Substitutions in a nanobody directed at a BrnT family toxin

The target was a BrnT family toxin from Spirochaetales: MEFEWDDNKDFINTVKHGISFVETKMVFVDPLRVDIFDREHSDGEERWKVFGFAGGVLIVVSCTMDGNVIRIIFARKLTKKETEAYYYGYY

The starting binder was a nanobody (VHH): QVQLVESGGGVVQPGRSLRLSCAASGSISSIEIMGWYRQAPGKQRELVASIFTDDGRPNYADSVKGRFTISRDNSKNTMYLQMNSLKPEDTAVYYCYAWVSPSKRPRGRILYQYWGQGTQVTVSS

Structure prediction before any mutation:
């Protein structure tokens, strides 16, 4: 599994959301993670929202997945509504 | 497990058409997305088109919009790519792929990607 990202977006995400893209890698080894296809943002590419834990914090990661290559676009903590959806399996 | 078998590749002149087929077998009820990638020599693999199995909504790369049409025959578990107005730039190995959900648990929904063997499409005069 390989990860790639734009370093400027990583910096912005860290300042804005307190989450670096290196930290998001932990979500992809979470056996309880939830992969959701992002139909709104998948024009000409397959964009995903991946929900899971990174360092004990529940986050959502926006990414593309192409075989074993994952490109991280942004990440943030879940909202209360998203947290409910995650725990109750509402997808 | 899901198995994907492509067919329909070949050599054609520019402006002609080809239709690729991808037959799916195995745990096919768990397939959520099917589609096509292509890879030309010396280039990165790129998405061509994909289709959702629940509602049939397609997604196309800009380079093929208006020329290619993805469709699915639910009764045969077969996906098709109709490729019209073919150009030399469409020359590539075309791979069928699928995103498969291995479980329907409330949490732990990890999709896995499966690939076919590839079929060569060559567009040359």
């Amino acid at each position: 599994m390989e990860f790639e990202w734009d370093d400027n977006k990583d910096f912005i995400n860290t300042v804005k959301h307190g989450i670096s893209f290196v930290e998001t890698k932990m979500v992809f080894v979470d056996p309880l993670r939830v992969d959701i296809f992002d139909r709104e943002h998948s024009d000409g590419e397959e964009r995903w929202k991946v929900f899971g834990f990174a360092g004990g914090v529940l986050i959502v990661v926006s990414c593309t997945m192409d075989g074993n290559v994952i490109r991280i676009i942004f990440a943030r903590k879940l909202t209360k509504k998203e947290t409910e959806a995650y725990y109750y399996g509402y997808y | 497990q899901v198995q994907l078998v492509e067919s329909g590749g070949g050599v054609v002149q520019p402006g002609r058409s080809l239709r690729l087929s991808c037959a799916a077998s195995g745990s096919i009820s768990s397939i959520e997305i099917m589609g096509w990638y292509r890879q030309a020599p010396g280039k990165q693999r790129e998405l061509v088109a994909s289709i959702f199995t629940d509602d049939g909504r397609p997604n196309y790369a800009d380079s093929v919009k208006g020329r290619f049409t993805i469709s699915r025959d639910n009764s045969k578990n077969t996906m098709y790519l109709q490729m019209n107005s073919l150009k030399p730039e469409d020359t590539a190995v075309y791979y069928c792929y699928a995103w498969v959900s291995p479980s329907k648990r409330p949490r732990g929904r990890i999709l896995y990607q499966y690939w076919g063997q590839g079929t060569q499409v060559t567009v040359s005069s």

Residues are numbered sequentially along each chain, not by an antibody scheme. All structures and binding effects were computed, and none was measured.

The site combined strand residues of the toxin, including Val34 to Phe37, Trp48 and Met65, with neighbouring loops and the helical Tyr86 and Tyr87. The nanobody's CDR2 met target Phe37 and Arg39, while CDR3 ran alongside target Pro31 to Asp35 and also reached Glu46 and Trp48. The starting design served as the first lead.

1. Gln113Arg, in CDR3, increased predicted affinity. Glutamine had hydrogen-bonded to the backbone of target Gly67. Arginine kept that bond, added one to the Met65 backbone and formed a salt bridge with Glu46, so its reach and positive charge probably suited this acidic spot. Elsewhere, binder Tyr37 and Arg45 lost contact with target Asp66, binder Arg105 bonded to the target Pro31 backbone, and Arg107 gained packing on target Leu32. The bond to target Tyr91 passed from binder Pro106 to Gly108. This candidate became the current lead.

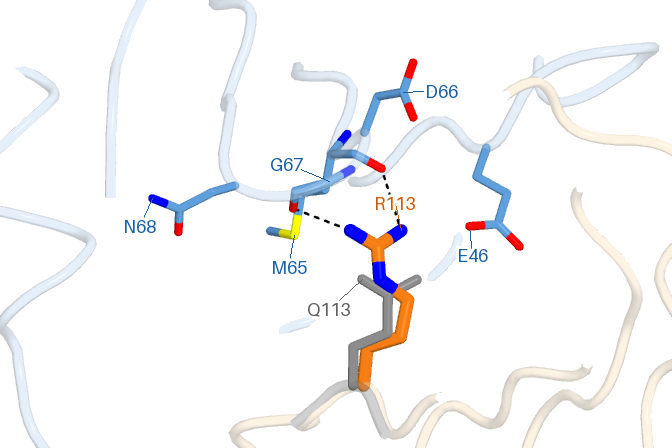
Gln113Arg near target Glu46, Met65 and Gly67, with the old side chain in gray, the new one in orange and target residues in blue. These views use one predicted model apiece and draw its polar contacts as dashes; some don't hold up in repeat predictions, and the text doesn't count them.

2. With Gly108Ser, in CDR3, the modelled interface deteriorated sharply. The glycine backbone had hydrogen-bonded to target Tyr91, but the serine variant could not be placed reliably on the toxin. Glycine needs little room and permits backbone angles that other residues resist, and either property may have mattered here.

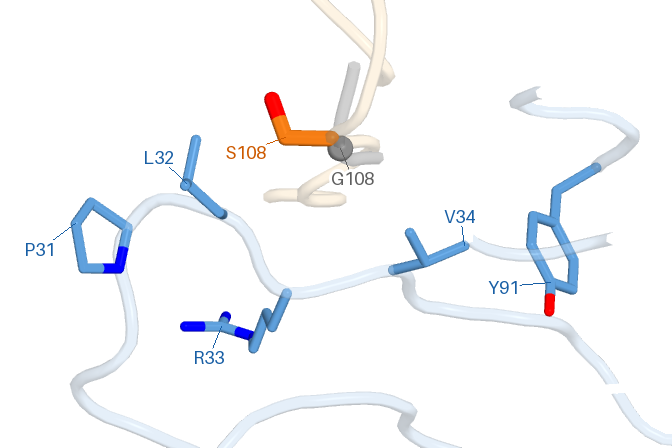
Gly108Ser beside target Leu32, Arg33 and Tyr91.

3. Phe52His, in CDR2, scored far below the current lead. Phenylalanine had packed against target Phe37 and Arg39, whereas histidine left the binding arrangement uncertain. A smaller, more polar ring was probably a poor partner for the aromatic ring and the arginine's hydrocarbon stem.

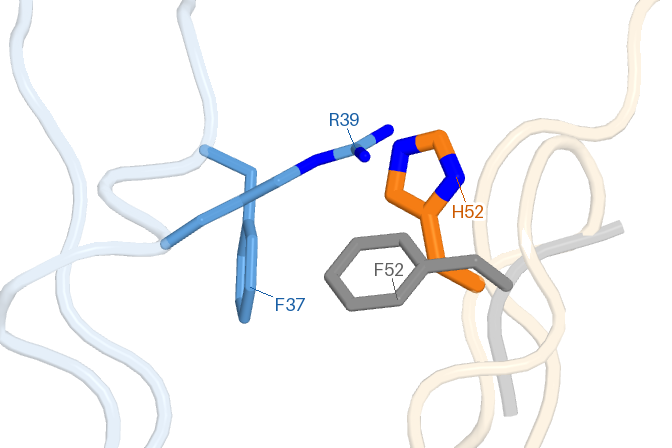
Phe52His with target Phe37 and Arg39.

4. Arg107Gly, in CDR3, caused a large decrease in predicted affinity. The arginine had lain against target Leu32 and Tyr87, and without it no dependable complex emerged. Glycine offered no side chain to cover those residues and, next to binder Gly108, may also have made the loop too flexible.

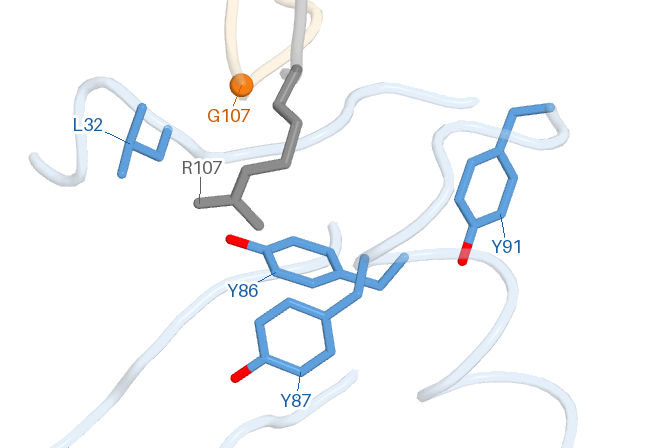
Arg107Gly near target Leu32, Tyr86 and Tyr87.

5. The CDR2 substitution Arg57Leu scored below the current lead. Binder Arg57 had sat close to the like charge of target Arg39, while leucine only grazed that residue. Removing a repulsion would ordinarily be expected to help, so the contacts did not explain the result.

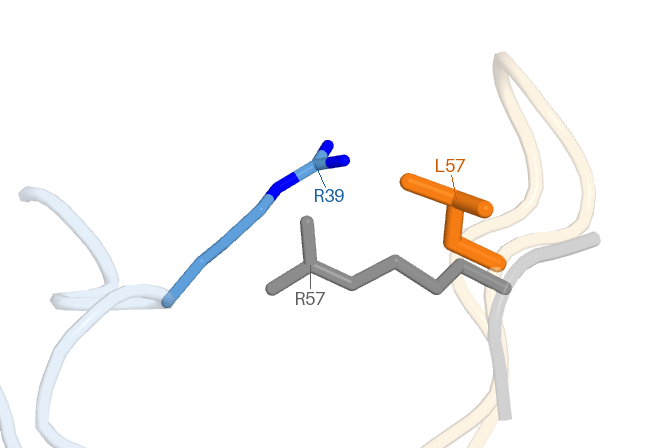
Arg57Leu beside target Arg39.

6. Arg109Tyr, in CDR3, made the modelled interface deteriorate severely. The arginine had paired its backbone with those of target Arg33 and Asp35, made a further hydrogen bond to the Asp35 backbone, and rested on Val34 and Tyr91. The tyrosine variant had no well-defined position on the target. A rigid ring presumably could not reproduce the fit and hydrogen bonding of a long, flexible arginine.

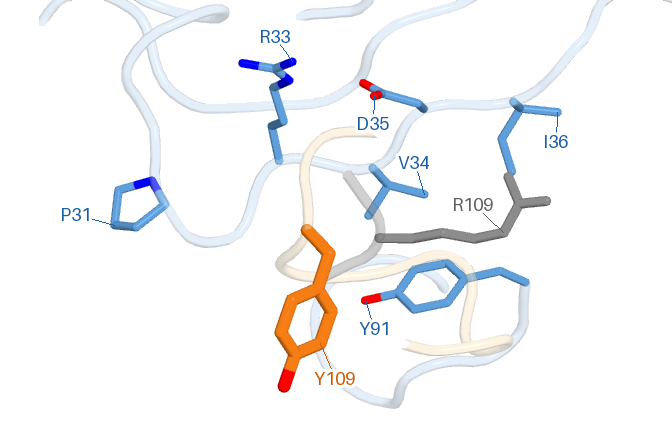
Arg109Tyr overlaid on the lead's pose, with target Arg33, Val34, Asp35 and Tyr91.

7. Predicted affinity decreased greatly with Tyr97Trp, in CDR3. Tyrosine had both touched and hydrogen-bonded to target Glu46, but tryptophan gave no trustworthy model of binding. Although tryptophan can donate a hydrogen bond, its donor sits at a different place on a bulkier ring and may have been unable to stand in for the hydroxyl.

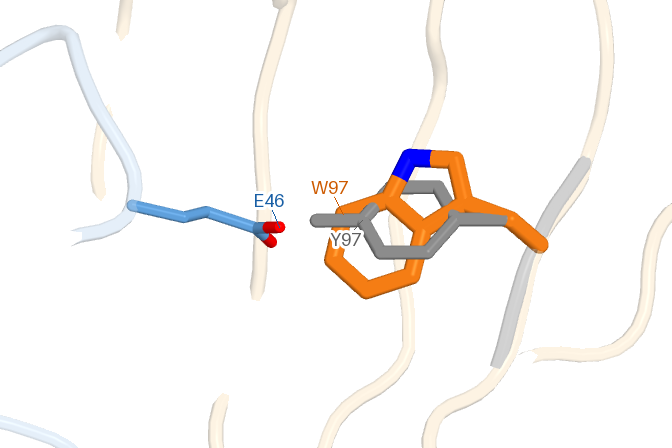
Arg-free view of Tyr97Trp overlaid on the lead's pose, with target Glu46.

8. Arg107Gly and Gly108Ser together scored far below the current lead. The original CDR3 pair had packed on target Leu32 and Tyr87 and bonded to Tyr91, and the new pair left the complex unresolved. Each substitution had been damaging alone, and shifting the glycine one place along the loop offered no rescue.

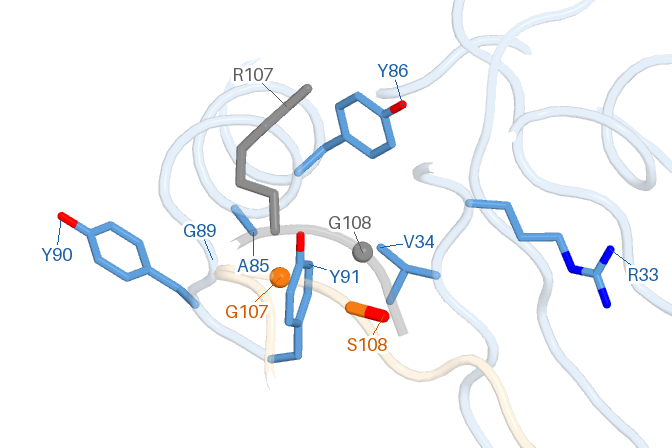
Arg107Gly and Gly108Ser overlaid on the lead's pose, near target Arg33, Tyr86 and Tyr91.

9. Ile110Tyr, in CDR3, brought a steep decrease in predicted affinity. Isoleucine had nestled against target Pro31 and Arg33, whereas the tyrosine variant could not be positioned with confidence. The longer ring may have crowded the place where the two backbones ran together.

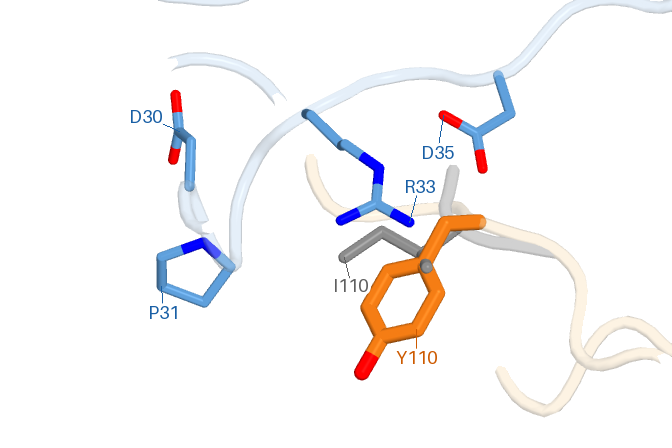
Ile110Tyr near target Pro31, Arg33 and Asp35.

10. With Phe52Tyr, in CDR2, the modelled interface deteriorated. Tyrosine still packed on target Phe37 and Arg39, but its hydroxyl found no hydrogen-bond partner on the toxin. CDR3 contacts also shifted, largely back toward the starting pattern. The loss was milder than with histidine, and both results suggested a preference for a nonpolar ring.

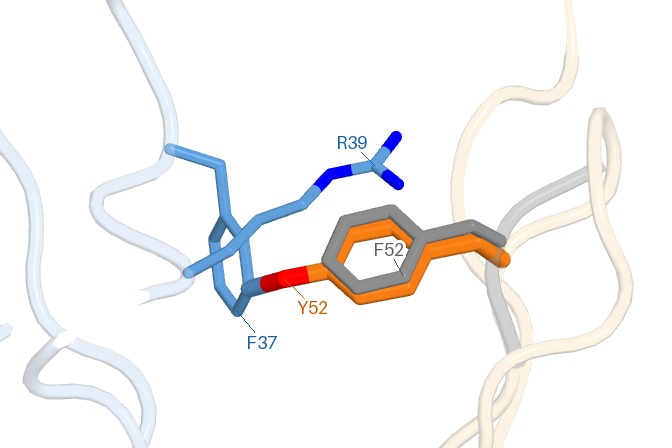
Phe52Tyr with target Phe37 and Arg39.

11. A candidate combining Asp54Thr in CDR2 with Arg113Thr in CDR3 scored far below the current lead. Asp54 had formed a salt bridge with target Arg39, and Arg113 another with Glu46, alongside its bonds to the Met65 and Gly67 backbone. No reliable binding mode remained. Neutral threonines could replace neither charge pair, although the cost could not be divided between the two positions.

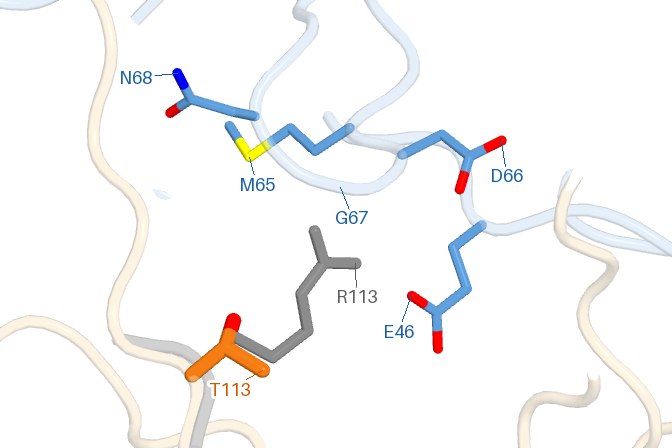
Arg113Thr overlaid on the lead's pose, with target Glu46, Met65 and Gly67.

12. Arg109Leu, in CDR3, decreased predicted affinity markedly. In place of arginine's hydrogen bonds along target Arg33 to Asp35 and its packing on Val34 and Tyr91, there was only an uncertain complex. Leucine, like tyrosine, retained the backbone groups needed for pairing, which suggested that the arginine side chain itself helped hold this segment in place.

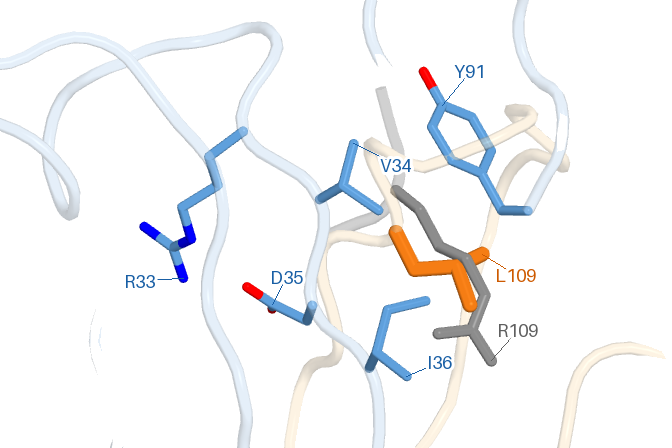
Arg109Leu overlaid on the lead's pose, with target Val34, Asp35 and Tyr91.

13. When Gly108Ala was paired with Arg109Lys, the modelled interface deteriorated greatly. These CDR3 positions had engaged target Tyr91 and Arg33 to Asp35, but the variant found no convincing placement. Lysine kept the charge without arginine's broad hydrogen-bonding head, and alanine added a methyl group where serine had already been poorly tolerated. Either could have been responsible.

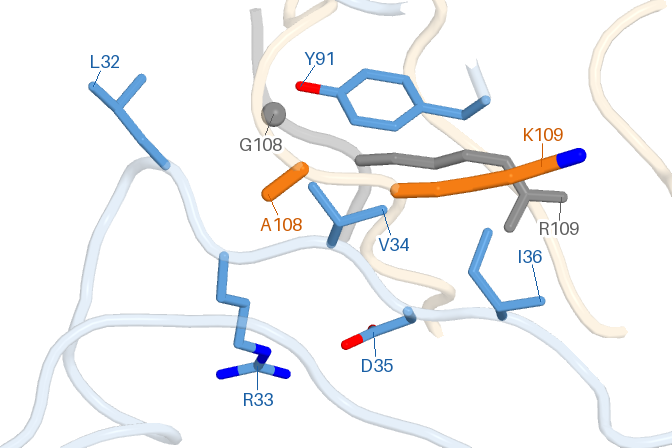
Gly108Ala and Arg109Lys overlaid on the lead's pose, near target Arg33, Asp35 and Tyr91.

14. Asp55Asn in CDR2, together with Tyr97Phe in CDR3, produced a large decrease in predicted affinity. The complex could no longer be modelled dependably. Both substitutions roughly preserved shape, but one removed the charge that had paired with target Arg39 and the other the hydroxyl that had bonded to Glu46. Polar chemistry therefore seemed important at one or both positions.

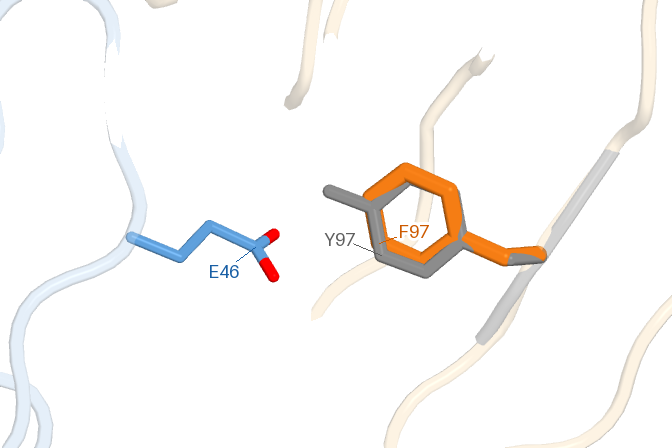
Tyr97Phe overlaid on the lead's pose, with target Glu46.

15. Phe52Ile in CDR2 and Leu111Met in CDR3 jointly scored below the current lead. Isoleucine retained contact with target Phe37 and Arg39. Methionine kept leucine's backbone bond to target Asp35 and its packing on Trp48, and added packing on Asp35. However, contacts around binder Gly108 rearranged, and binder Arg113 lost its salt bridge with target Glu46. That loss or the missing aromatic ring may have contributed, but neither substitution was tested alone.

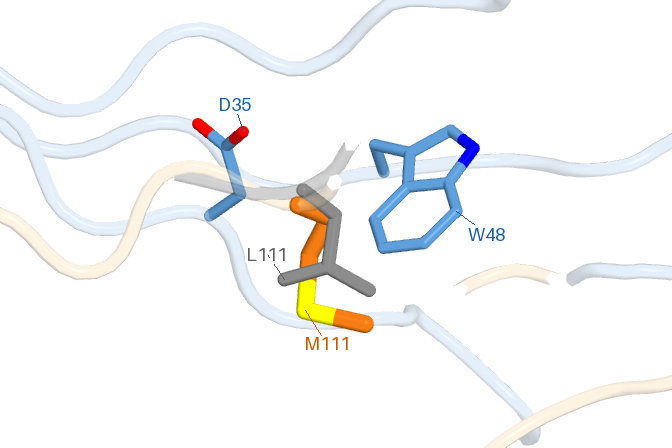
Leu111Met with target Asp35 and Trp48.

16. With Phe52Ile and Leu111Pro, the modelled interface deteriorated drastically. No credible arrangement replaced the contacts of Phe52 with target Phe37 and Arg39, or those of Leu111 with Asp35 and Trp48. Because the preceding candidate had shared Ile52 and still yielded a defined complex, proline was the likely cause of the further decline. It lacks a backbone NH and restricts the chain, which may have broken the bond to Asp35.

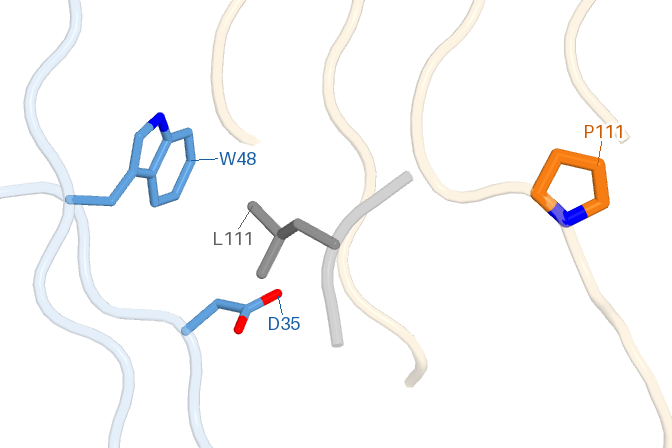
Leu111Pro overlaid on the lead's pose, with target Asp35 and Trp48.

17. Ser50Tyr in CDR2, combined with Leu111Met in CDR3, scored far above the current lead. Serine had made no persistent contact, whereas tyrosine packed on target Phe37 and Glu46 and hydrogen-bonded to the Ser42 backbone. Methionine again added packing on target Asp35 while keeping the backbone bond and the Trp48 contact. Binder Asn59 and Arg105 lost their bonds to target Ser42 and Pro31, and binder Asp62 no longer lay near the like charge of target Asp43. Filling unused space with a hydrogen-bonding ring was a plausible source of the gain, but the two substitutions were not separated. Both were carried forward.

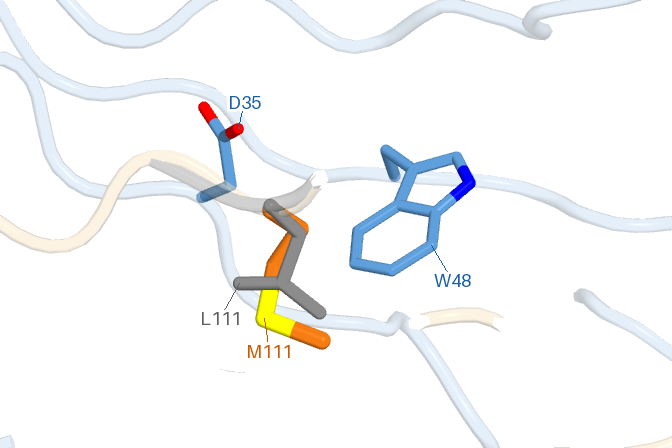
Leu111Met beside target Asp35 and Trp48.

The best design overall carried Ser50Tyr, Leu111Met and Gln113Arg. It scored far above the starting nanobody, and its interface was predicted with confidence.

Its sequence was: QVQLVESGGGVVQPGRSLRLSCAASGSISSIEIMGWYRQAPGKQRELVAYIFTDDGRPNYADSVKGRFTISRDNSKNTMYLQMNSLKPEDTAVYYCYAWVSPSKRPRGRIMYRYWGQGTQVTVSS

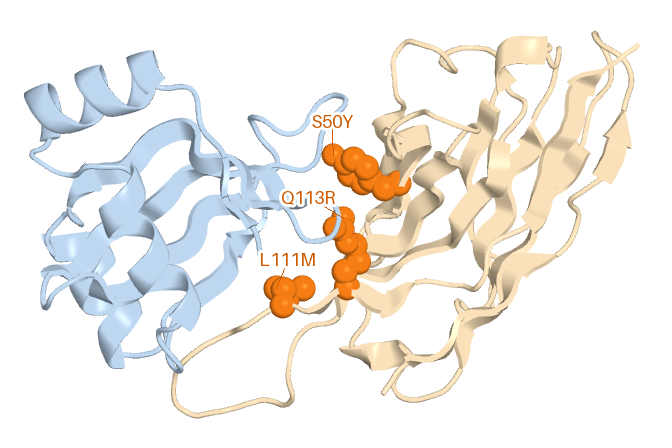
The final complex, with the target in pale blue, the binder in pale orange and the side chains that differ from the start as orange spheres.

Against this target, the predictions favored a CDR3 that lay closely along the toxin's Pro31 to Asp35 segment. The preferred binder residues were Arg107 for packing, glycine at 108, arginine at 109, a compact hydrophobic residue such as isoleucine at 110, and methionine or leucine at 111 with its backbone free to bond. Target Glu46 was best served by the hydrogen-bond donors Tyr97 and Trp99 and the positive charge of Arg113. In CDR2, the favored design placed Tyr50 and the nonpolar ring of Phe52 against target Phe37, with acidic Asp54 and Asp55 facing target Arg39.

The predictions disfavored a side chain at binder position 108, replacement of Arg107 or Arg109, bulkier rings at 97 and 110, polar rings at 52, leucine at 57 and proline at 111. Combinations that removed salt bridges also fared poorly. The gains came in candidates that preserved the central contacts while reaching additional target groups from positions 50, 111 and 113.